Student: The target is a DUF721 domain-containing protein from Aquabacterium sp., possibly a single domain of it, and the binder is a nanobody.

Target sequence: MSRPKPSVPDALPVRDALGRSDVLQHLQRRLREAAELLSVARDVLPGELGAQVSSGTLDETGWTLLARSSAAAAKLRQCLPRIEEALARRGRQVNAIKVRVQSAYRP

Starting nanobody: QVQLQESGGGLVQAGGSLRLSCAASGTIVRDNTTGWYRQAPGKEREFVATILSNGKTFYADSVKGRFTISRDNAKNTVYLQMNSLKPEDTAVYYCAVAEPGEGGSYDYWKYWGQGTQVTVSS

Predicted starting complex, target first:
Amino acid sequence: MSRPKPSVPDALPVRDALGRSDVLQHLQRRLREAAELLSVARDVLPGELGAQVSSGTLDETGWTLLARSSAAAAKLRQCLPRIEEALARRGRQVNAIKVRVQSAYRP
Amino acid sequence: QVQLQESGGGLVQAGGSLRLSCAASGTIVRDNTTGWYRQAPGKEREFVATILSNGKTFYADSVKGRFTISRDNAKNTVYLQMNSLKPEDTAVYYCAVAEPGEGGSYDYWKYWGQGTQVTVSS
Repeated sequence: MSRPKPSVPDALPVRDALGRSDVLQHLQRRLREAAELLSVARDVLPGELGAQVSSGTLDETGWTLLARSSAAAAKLRQCLPRIEEALARRGRQVNAIKVRVQSAYRP
Repeated sequence: QVQLQESGGGLVQAGGSLRLSCAASGTIVRDNTTGWYRQAPGKEREFVATILSNGKTFYADSVKGRFTISRDNAKNTVYLQMNSLKPEDTAVYYCAVAEPGEGGSYDYWKYWGQGTQVTVSS
């Protein structure tokens, strides 16, 4: 564990390694949390609607749910109070649940 | 170090009332989702009630209209008022705190108390 101490001119490499590790751990936690939130949401969604919903971003501003169509988005918005209740029963509170229509994108 | 201490349990006749308290230290109940769970012998732990940081409350269907969750932020304490108690409410009651983050902790409910026994006789 004897690594050279970073100097002030080389603080960027130490910060990069430290920052990347923090970013990776933070990202991994958010991905696990988003997957868990989506599983909870799908438990309270009508069966076919759950298949048309995926998770977008999860951050301090809230949690984005992506719907495959405007019709699915409208149905999803009607289910948001049930999703919030299901999350709360598990001790979860997000700042907002945002619904977006997933664009039809193919690279 | 977070500690949660439940109190107020005991033996009560059916139709009676009890008020459970959960005193917290090392965390702030105002800022976090807090809740109550219960576990009867031979059964899985089940949700009872939760109160969000914004004061919104949620209840299990089996207790709606009979139980009320509340908090006293000055005392850093969460309460469960239990009215019209039934033998089916007999269980160990646990309070729990979920700390906020970017959507909460990995386990959601991060801290748990040791539990208080409630026994409702018929």

What does the site look like?

Tutor: It includes the target's helical residues E84 to R90 and the loop from G91 to N95, with another helix and a strand nearby. Each chain is numbered sequentially, without antibody numbering. Every structure and outcome here is computed, so the verdicts come from prediction rather than experiment. Each mutant is compared with the parent, the best design so far.

Student: What does Y108E do in CDR3?

Tutor: It ranks level with the parent, which stays. The tyrosine lies against the target's L37, R90 and R92, while glutamate only grazes R92, so that packing appears dispensable.

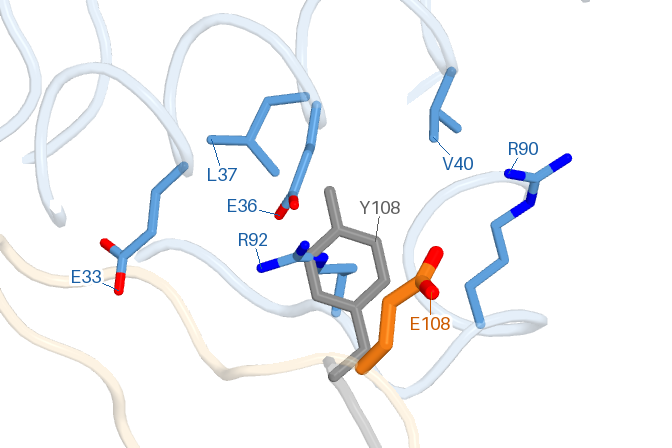
Y108E near the target's L37, R90 and R92, with the old side chain gray, the new one orange and target residues blue. Dashes in these pictures mark polar contacts in a single prediction; some don't hold up in repeat predictions, and the text doesn't count them.

Student: And A98L with G103D, both in CDR3?

Tutor: The predicted effect is strongly negative, with no reliable binding pose. In the parent, A98 rests on the target's G91 and G103 brushes its E33. Crowding or charge repulsion could be responsible, but the pair cannot be separated.

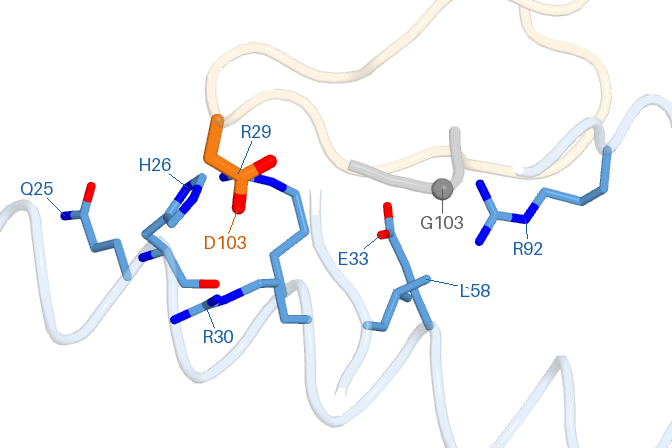
G103D overlaid on the parent's pose, near the target's R29, R30 and E33.

Student: How does L52E fare in CDR2?

Tutor: It underperforms badly in silico, and its placement is uncertain. Leucine covers the target's A88 and Q93, where a charged group may be costly to bury.

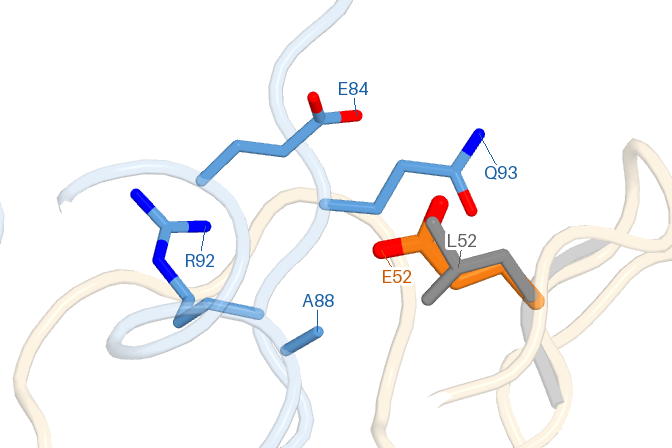
L52E overlaid on the parent's pose, beside the target's E84, A88 and Q93.

Student: What about S105Y in CDR3?

Tutor: It ranks higher and becomes the parent. Serine hardly reaches the target's E33, whereas tyrosine packs against its E33, L58 and V94, probably covering a partly hydrophobic patch. The binder's Y59 backbone also gains a hydrogen bond to the target's R89.

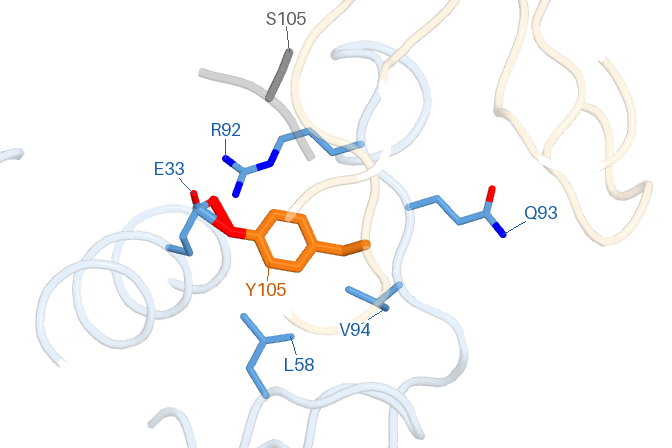
S105Y by the target's E33, L58 and V94, with the old binder overlaid on the new pose.

Student: And L52R?

Tutor: It ranks far lower, with no dependable pose. Leucine here contacts the target's E84 and Q93. Both charges fare poorly, which suggests a need for a compact nonpolar side chain.

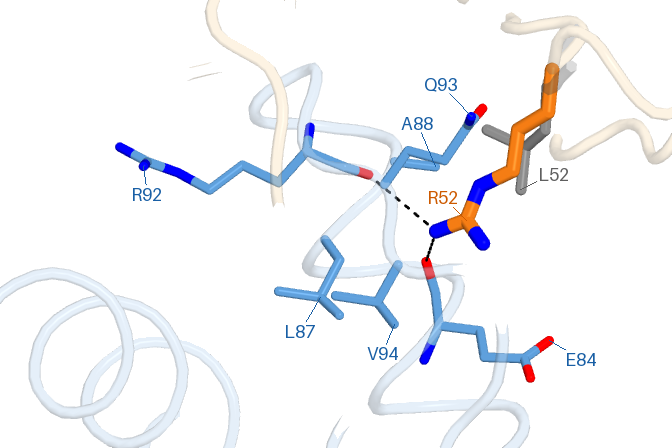
L52R near the target's E84, A88 and Q93.

Student: What happens with G103T?

Tutor: The predicted effect is neutral, so the parent stays. Glycine skims the target's L58, D59 and E60. Threonine instead packs on its R30 and hydrogen-bonds to its E33, without evident benefit.

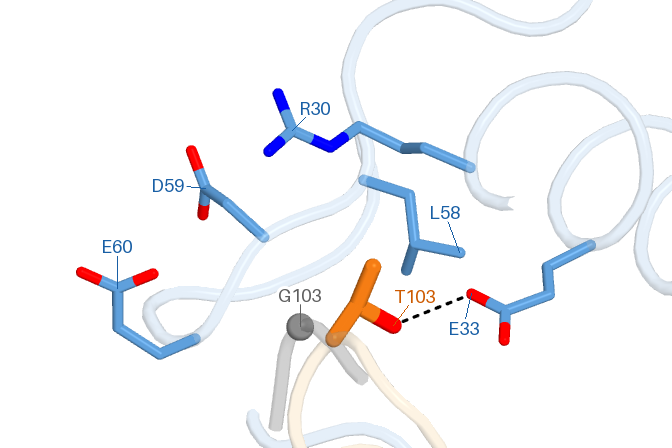
G103T among the target's R30, E33, L58, D59 and E60.

Student: And G103L?

Tutor: It underperforms in silico and cannot be placed reliably. Since glycine and threonine both suit this position, leucine may be too bulky or greasy for the charged surroundings.

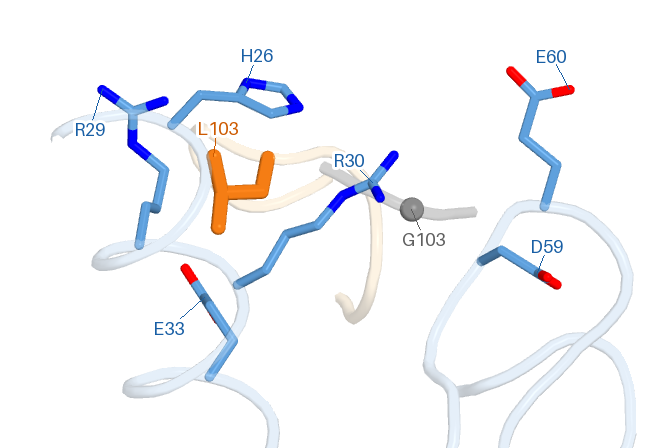
G103L overlaid on the parent's pose, near the target's R30, E33, D59 and E60.

Student: What does F58L do in CDR2?

Tutor: Its predicted effect is sharply negative, leaving no convincing pose. Phenylalanine spans the target's E84, E85 and A88, and leucine probably cannot cover that helix face as a flat ring does.

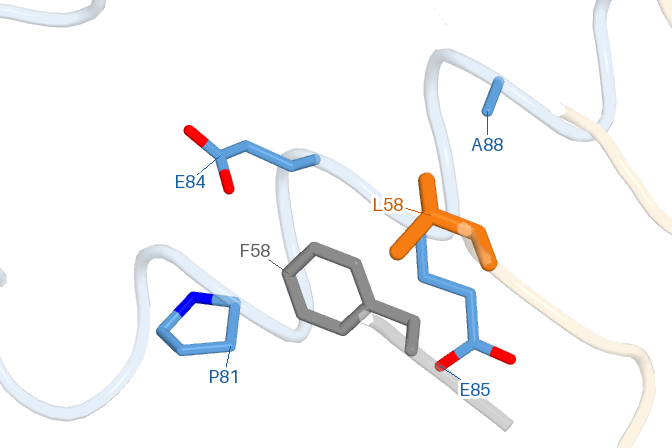
F58L facing the target's E84, E85 and A88.

Student: How about T33Q in CDR1 with Y106S in CDR3?

Tutor: The pair outperforms the parent in silico and is carried forward. Threonine hydrogen-bonds to the target's Q93, while the longer glutamine bonds to the backbone of its A88 and packs on its G91. Serine gives up tyrosine's packing and backbone bond with Q93, and the binder's E102 loses a salt bridge to the target's R29. Neither substitution can be credited separately.

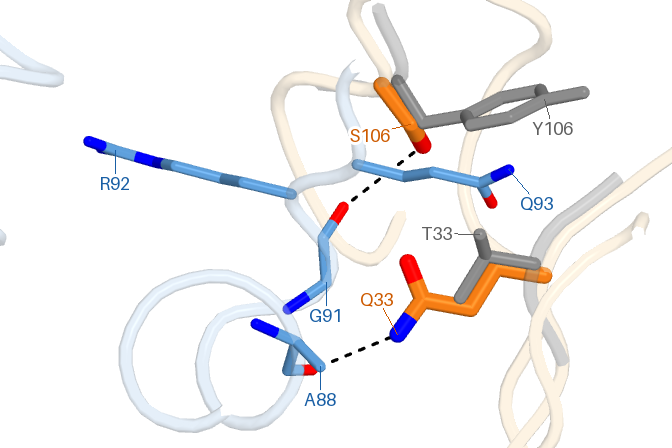
T33Q and Y106S around the target's A88, G91, R92 and Q93.

Student: And D107V in CDR3?

Tutor: It ranks much lower. Aspartate only brushes the target's R90. Valine packs on its R92 and Q93, and the binder's Y105 gains contacts too, so the contacts do not explain the drop.

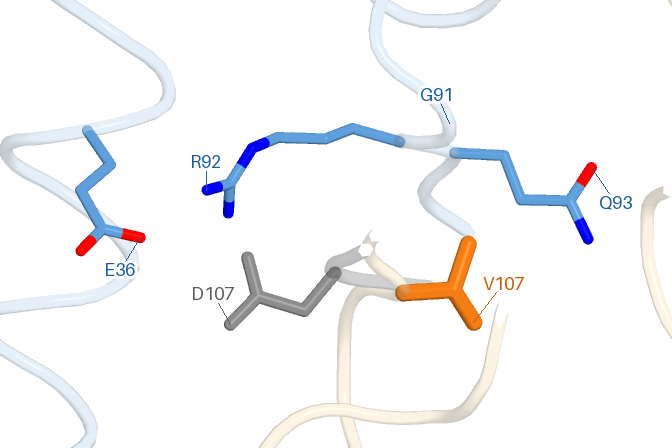
D107V near the target's G91, R92 and Q93.

Student: What about F58K, Y59W and Y108N together?

Tutor: They underperform heavily in silico, with no trustworthy pose. In the parent, both tyrosines touch the target only lightly. Losing the F58 ring from the target's helix is a plausible cause, given F58L, but is not isolated.

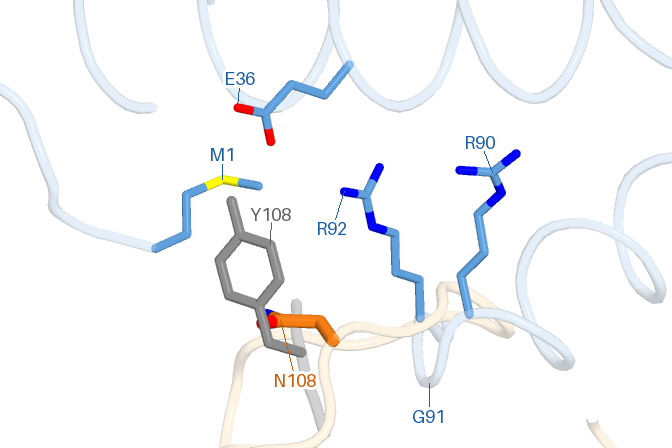
Y108N overlaid on the parent's pose, near the target's E36, R90, G91 and R92.

Student: And F58Y, D107V and Y108G?

Tutor: The predicted effect is positive, making this the parent. Y58 keeps a ring on the target's E85 and A88, though it and the binder's K56 no longer pack on E84. Positions 107 and 108 go from glancing contact to backbone hydrogen bonds with the target's R92 and G91, and V107 packs on its E33. The binder's Q33 and E102 gain bonds to the target's Q93 and H26, respectively. D107V alone fares poorly, so context matters: perhaps glycine lets the loop settle differently.

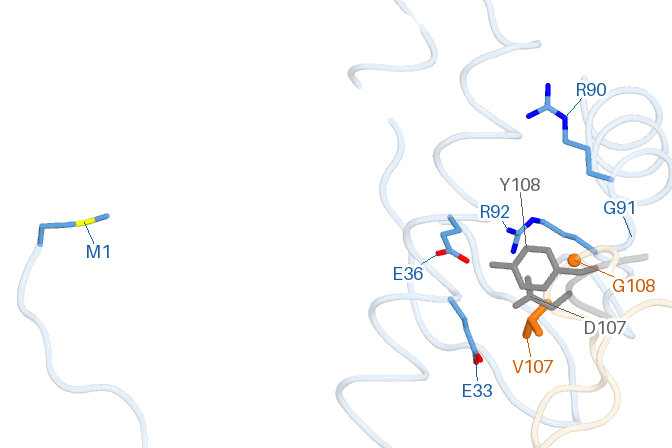
Y108G and D107V near the target's E33, R90, G91 and R92.

Student: What do V29L and D31I in CDR1 do with P100L in CDR3?

Tutor: The ranking is essentially unchanged, as is the parent. None of these positions holds steady target contact before or after. Hydrogen bonds along the target's R92 to N95 reshuffle with no apparent net gain.

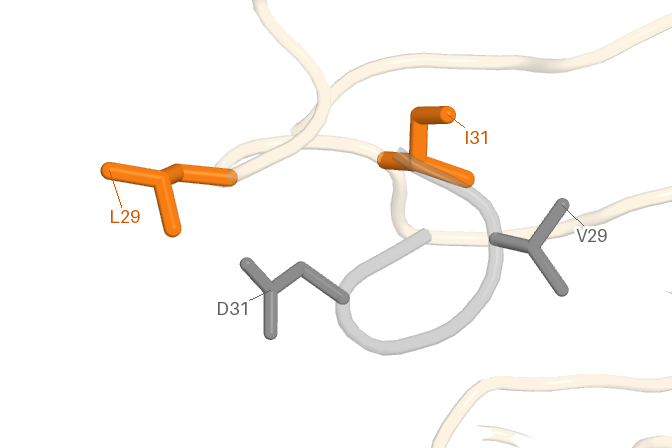
V29L and D31I, with the old binder overlaid on the new pose and no target residue close enough to draw.

Student: And P100L alone?

Tutor: It performs like the parent in silico and is not kept. Neither proline nor leucine engages the target steadily, and gains and losses elsewhere seem to cancel.

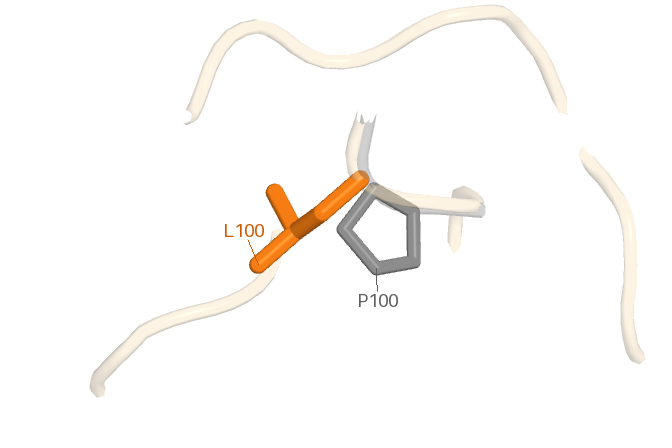
P100L, with no target residue close enough to draw.

Student: How does A98R fare?

Tutor: It ranks far below the parent. Alanine sits against the target's G91, but arginine scarcely meets it, and the binder's Q33 stops packing on the target's Q93. This spot probably has room only for something small.

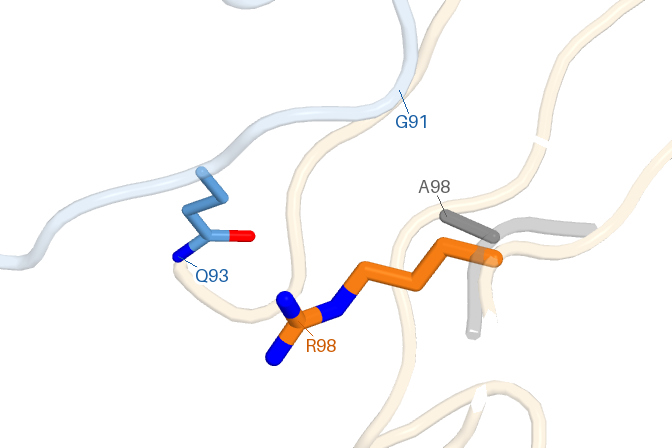
A98R beside the target's G91 and Q93.

Student: What about Y58L, E102L and G108M?

Tutor: The predicted effect is strongly negative. The binder's L58 keeps contact with the target's E85 but loses A88. L102 forfeits glutamate's hydrogen bond to the target's H26 and salt bridges to its R29 and R30. M108 trades the backbone bond with the target's G91 for packing on R92, and the binder's Q33 loses backbone partners. Any of these could contribute.

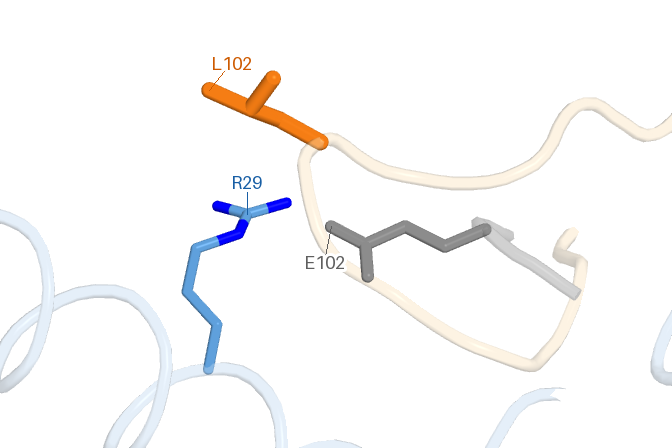
E102L near the target's R29, with the old binder overlaid on the new pose.

Student: And K56Y in CDR2 with G104Y and G108Y in CDR3?

Tutor: This mutant ranks much lower and has no credible pose. In the parent, K56 grazes the target's E84, G104 skims its Q93 and N95, and G108 bonds to its G91. Rings replacing glycines may crowd the loop, though the cause is not isolated.

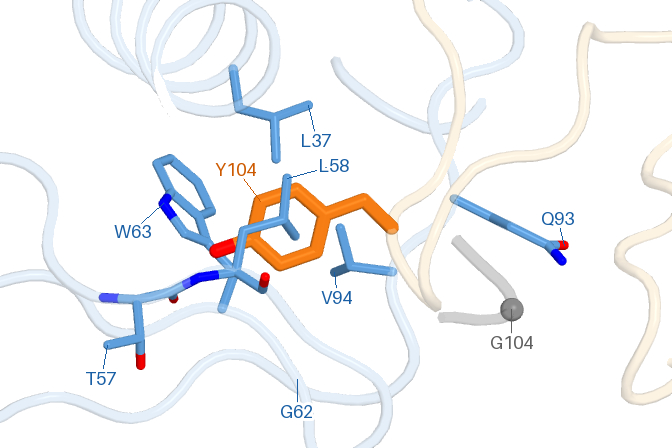
G104Y overlaid on the parent's pose, near the target's L58, Q93 and V94.

Student: What does R30S in CDR1 do with P100L?

Tutor: The predicted effect is negligible, and the parent stays. Neither position makes steady target contact, before or after. The binder's E102 loses packing on the target's H26 and its salt bridge to the target's R30, apparently without cost.

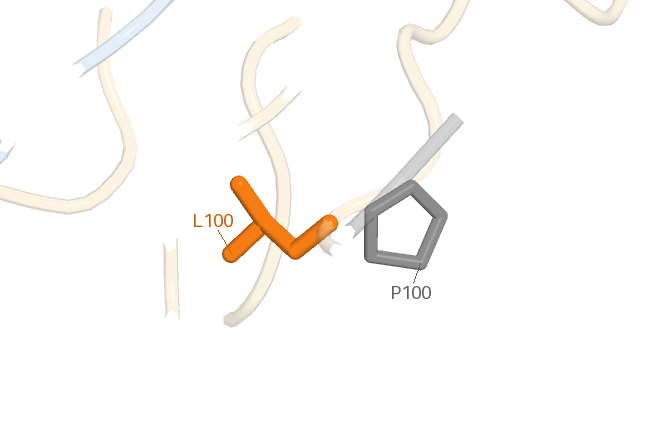
P100L, with no target residue near enough to show.

Student: And S106R?

Tutor: It underperforms by a wide margin in silico. Arginine keeps serine's packing on the target's R92 and backbone bond with its Q93, and adds packing on Q93. However, the binder's Q33 loses its hold on Q93, and E102 its packing on the target's H26. A long cation beside R92 may unsettle that arrangement.

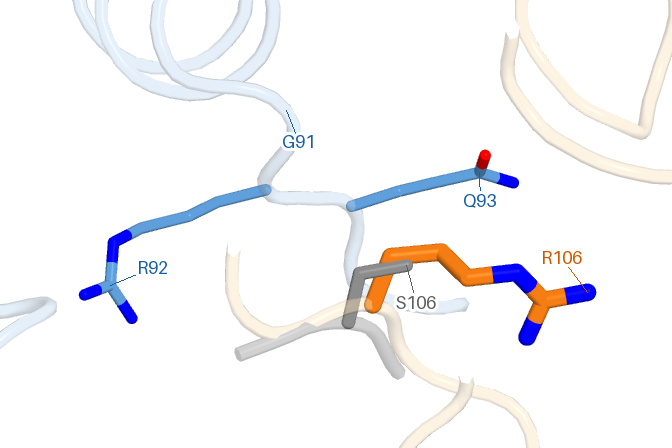
S106R beside the target's G91, R92 and Q93.

Student: Which design is best overall?

Tutor: The one carrying T33Q, F58Y, S105Y, Y106S, D107V and Y108G. It ranks far higher than the start, with a confidently predicted interface.

Final nanobody: QVQLQESGGGLVQAGGSLRLSCAASGTIVRDNQTGWYRQAPGKEREFVATILSNGKTYYADSVKGRFTISRDNAKNTVYLQMNSLKPEDTAVYYCAVAEPGEGGYSVGWKYWGQGTQVTVSS

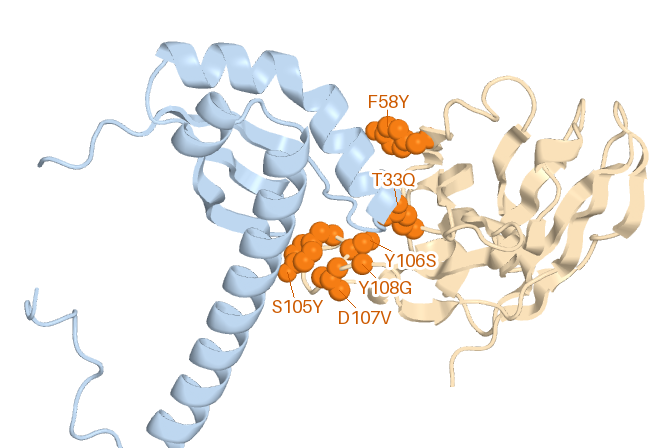
The final complex, with the target pale blue, the binder pale orange and side chains that differ from the start as orange spheres.

Student: So what does this target want from a binder?

Tutor: The predictions favor hydrogen bonds to the target's exposed backbone from A88 to Q93, supplied by the binder's Q33, Y37, S106, V107, G108 and W109. Around these, they favor an aromatic ring at 58 over the helix, nonpolar leucine at 52, small alanine at 98, and tyrosine at 105 against the target's E33, L58 and V94. Glutamate at 102 complements the target's H26, R29 and R30, though its individual value is untested.

They disfavor charge at 52, leucine at 58 or 103, arginine at 98 or 106, and V107 without its accompanying substitutions. Changes tried at binder positions 29, 30, 31 and 100 offer no predicted gain, and extra contacts alone do not ensure a higher rank.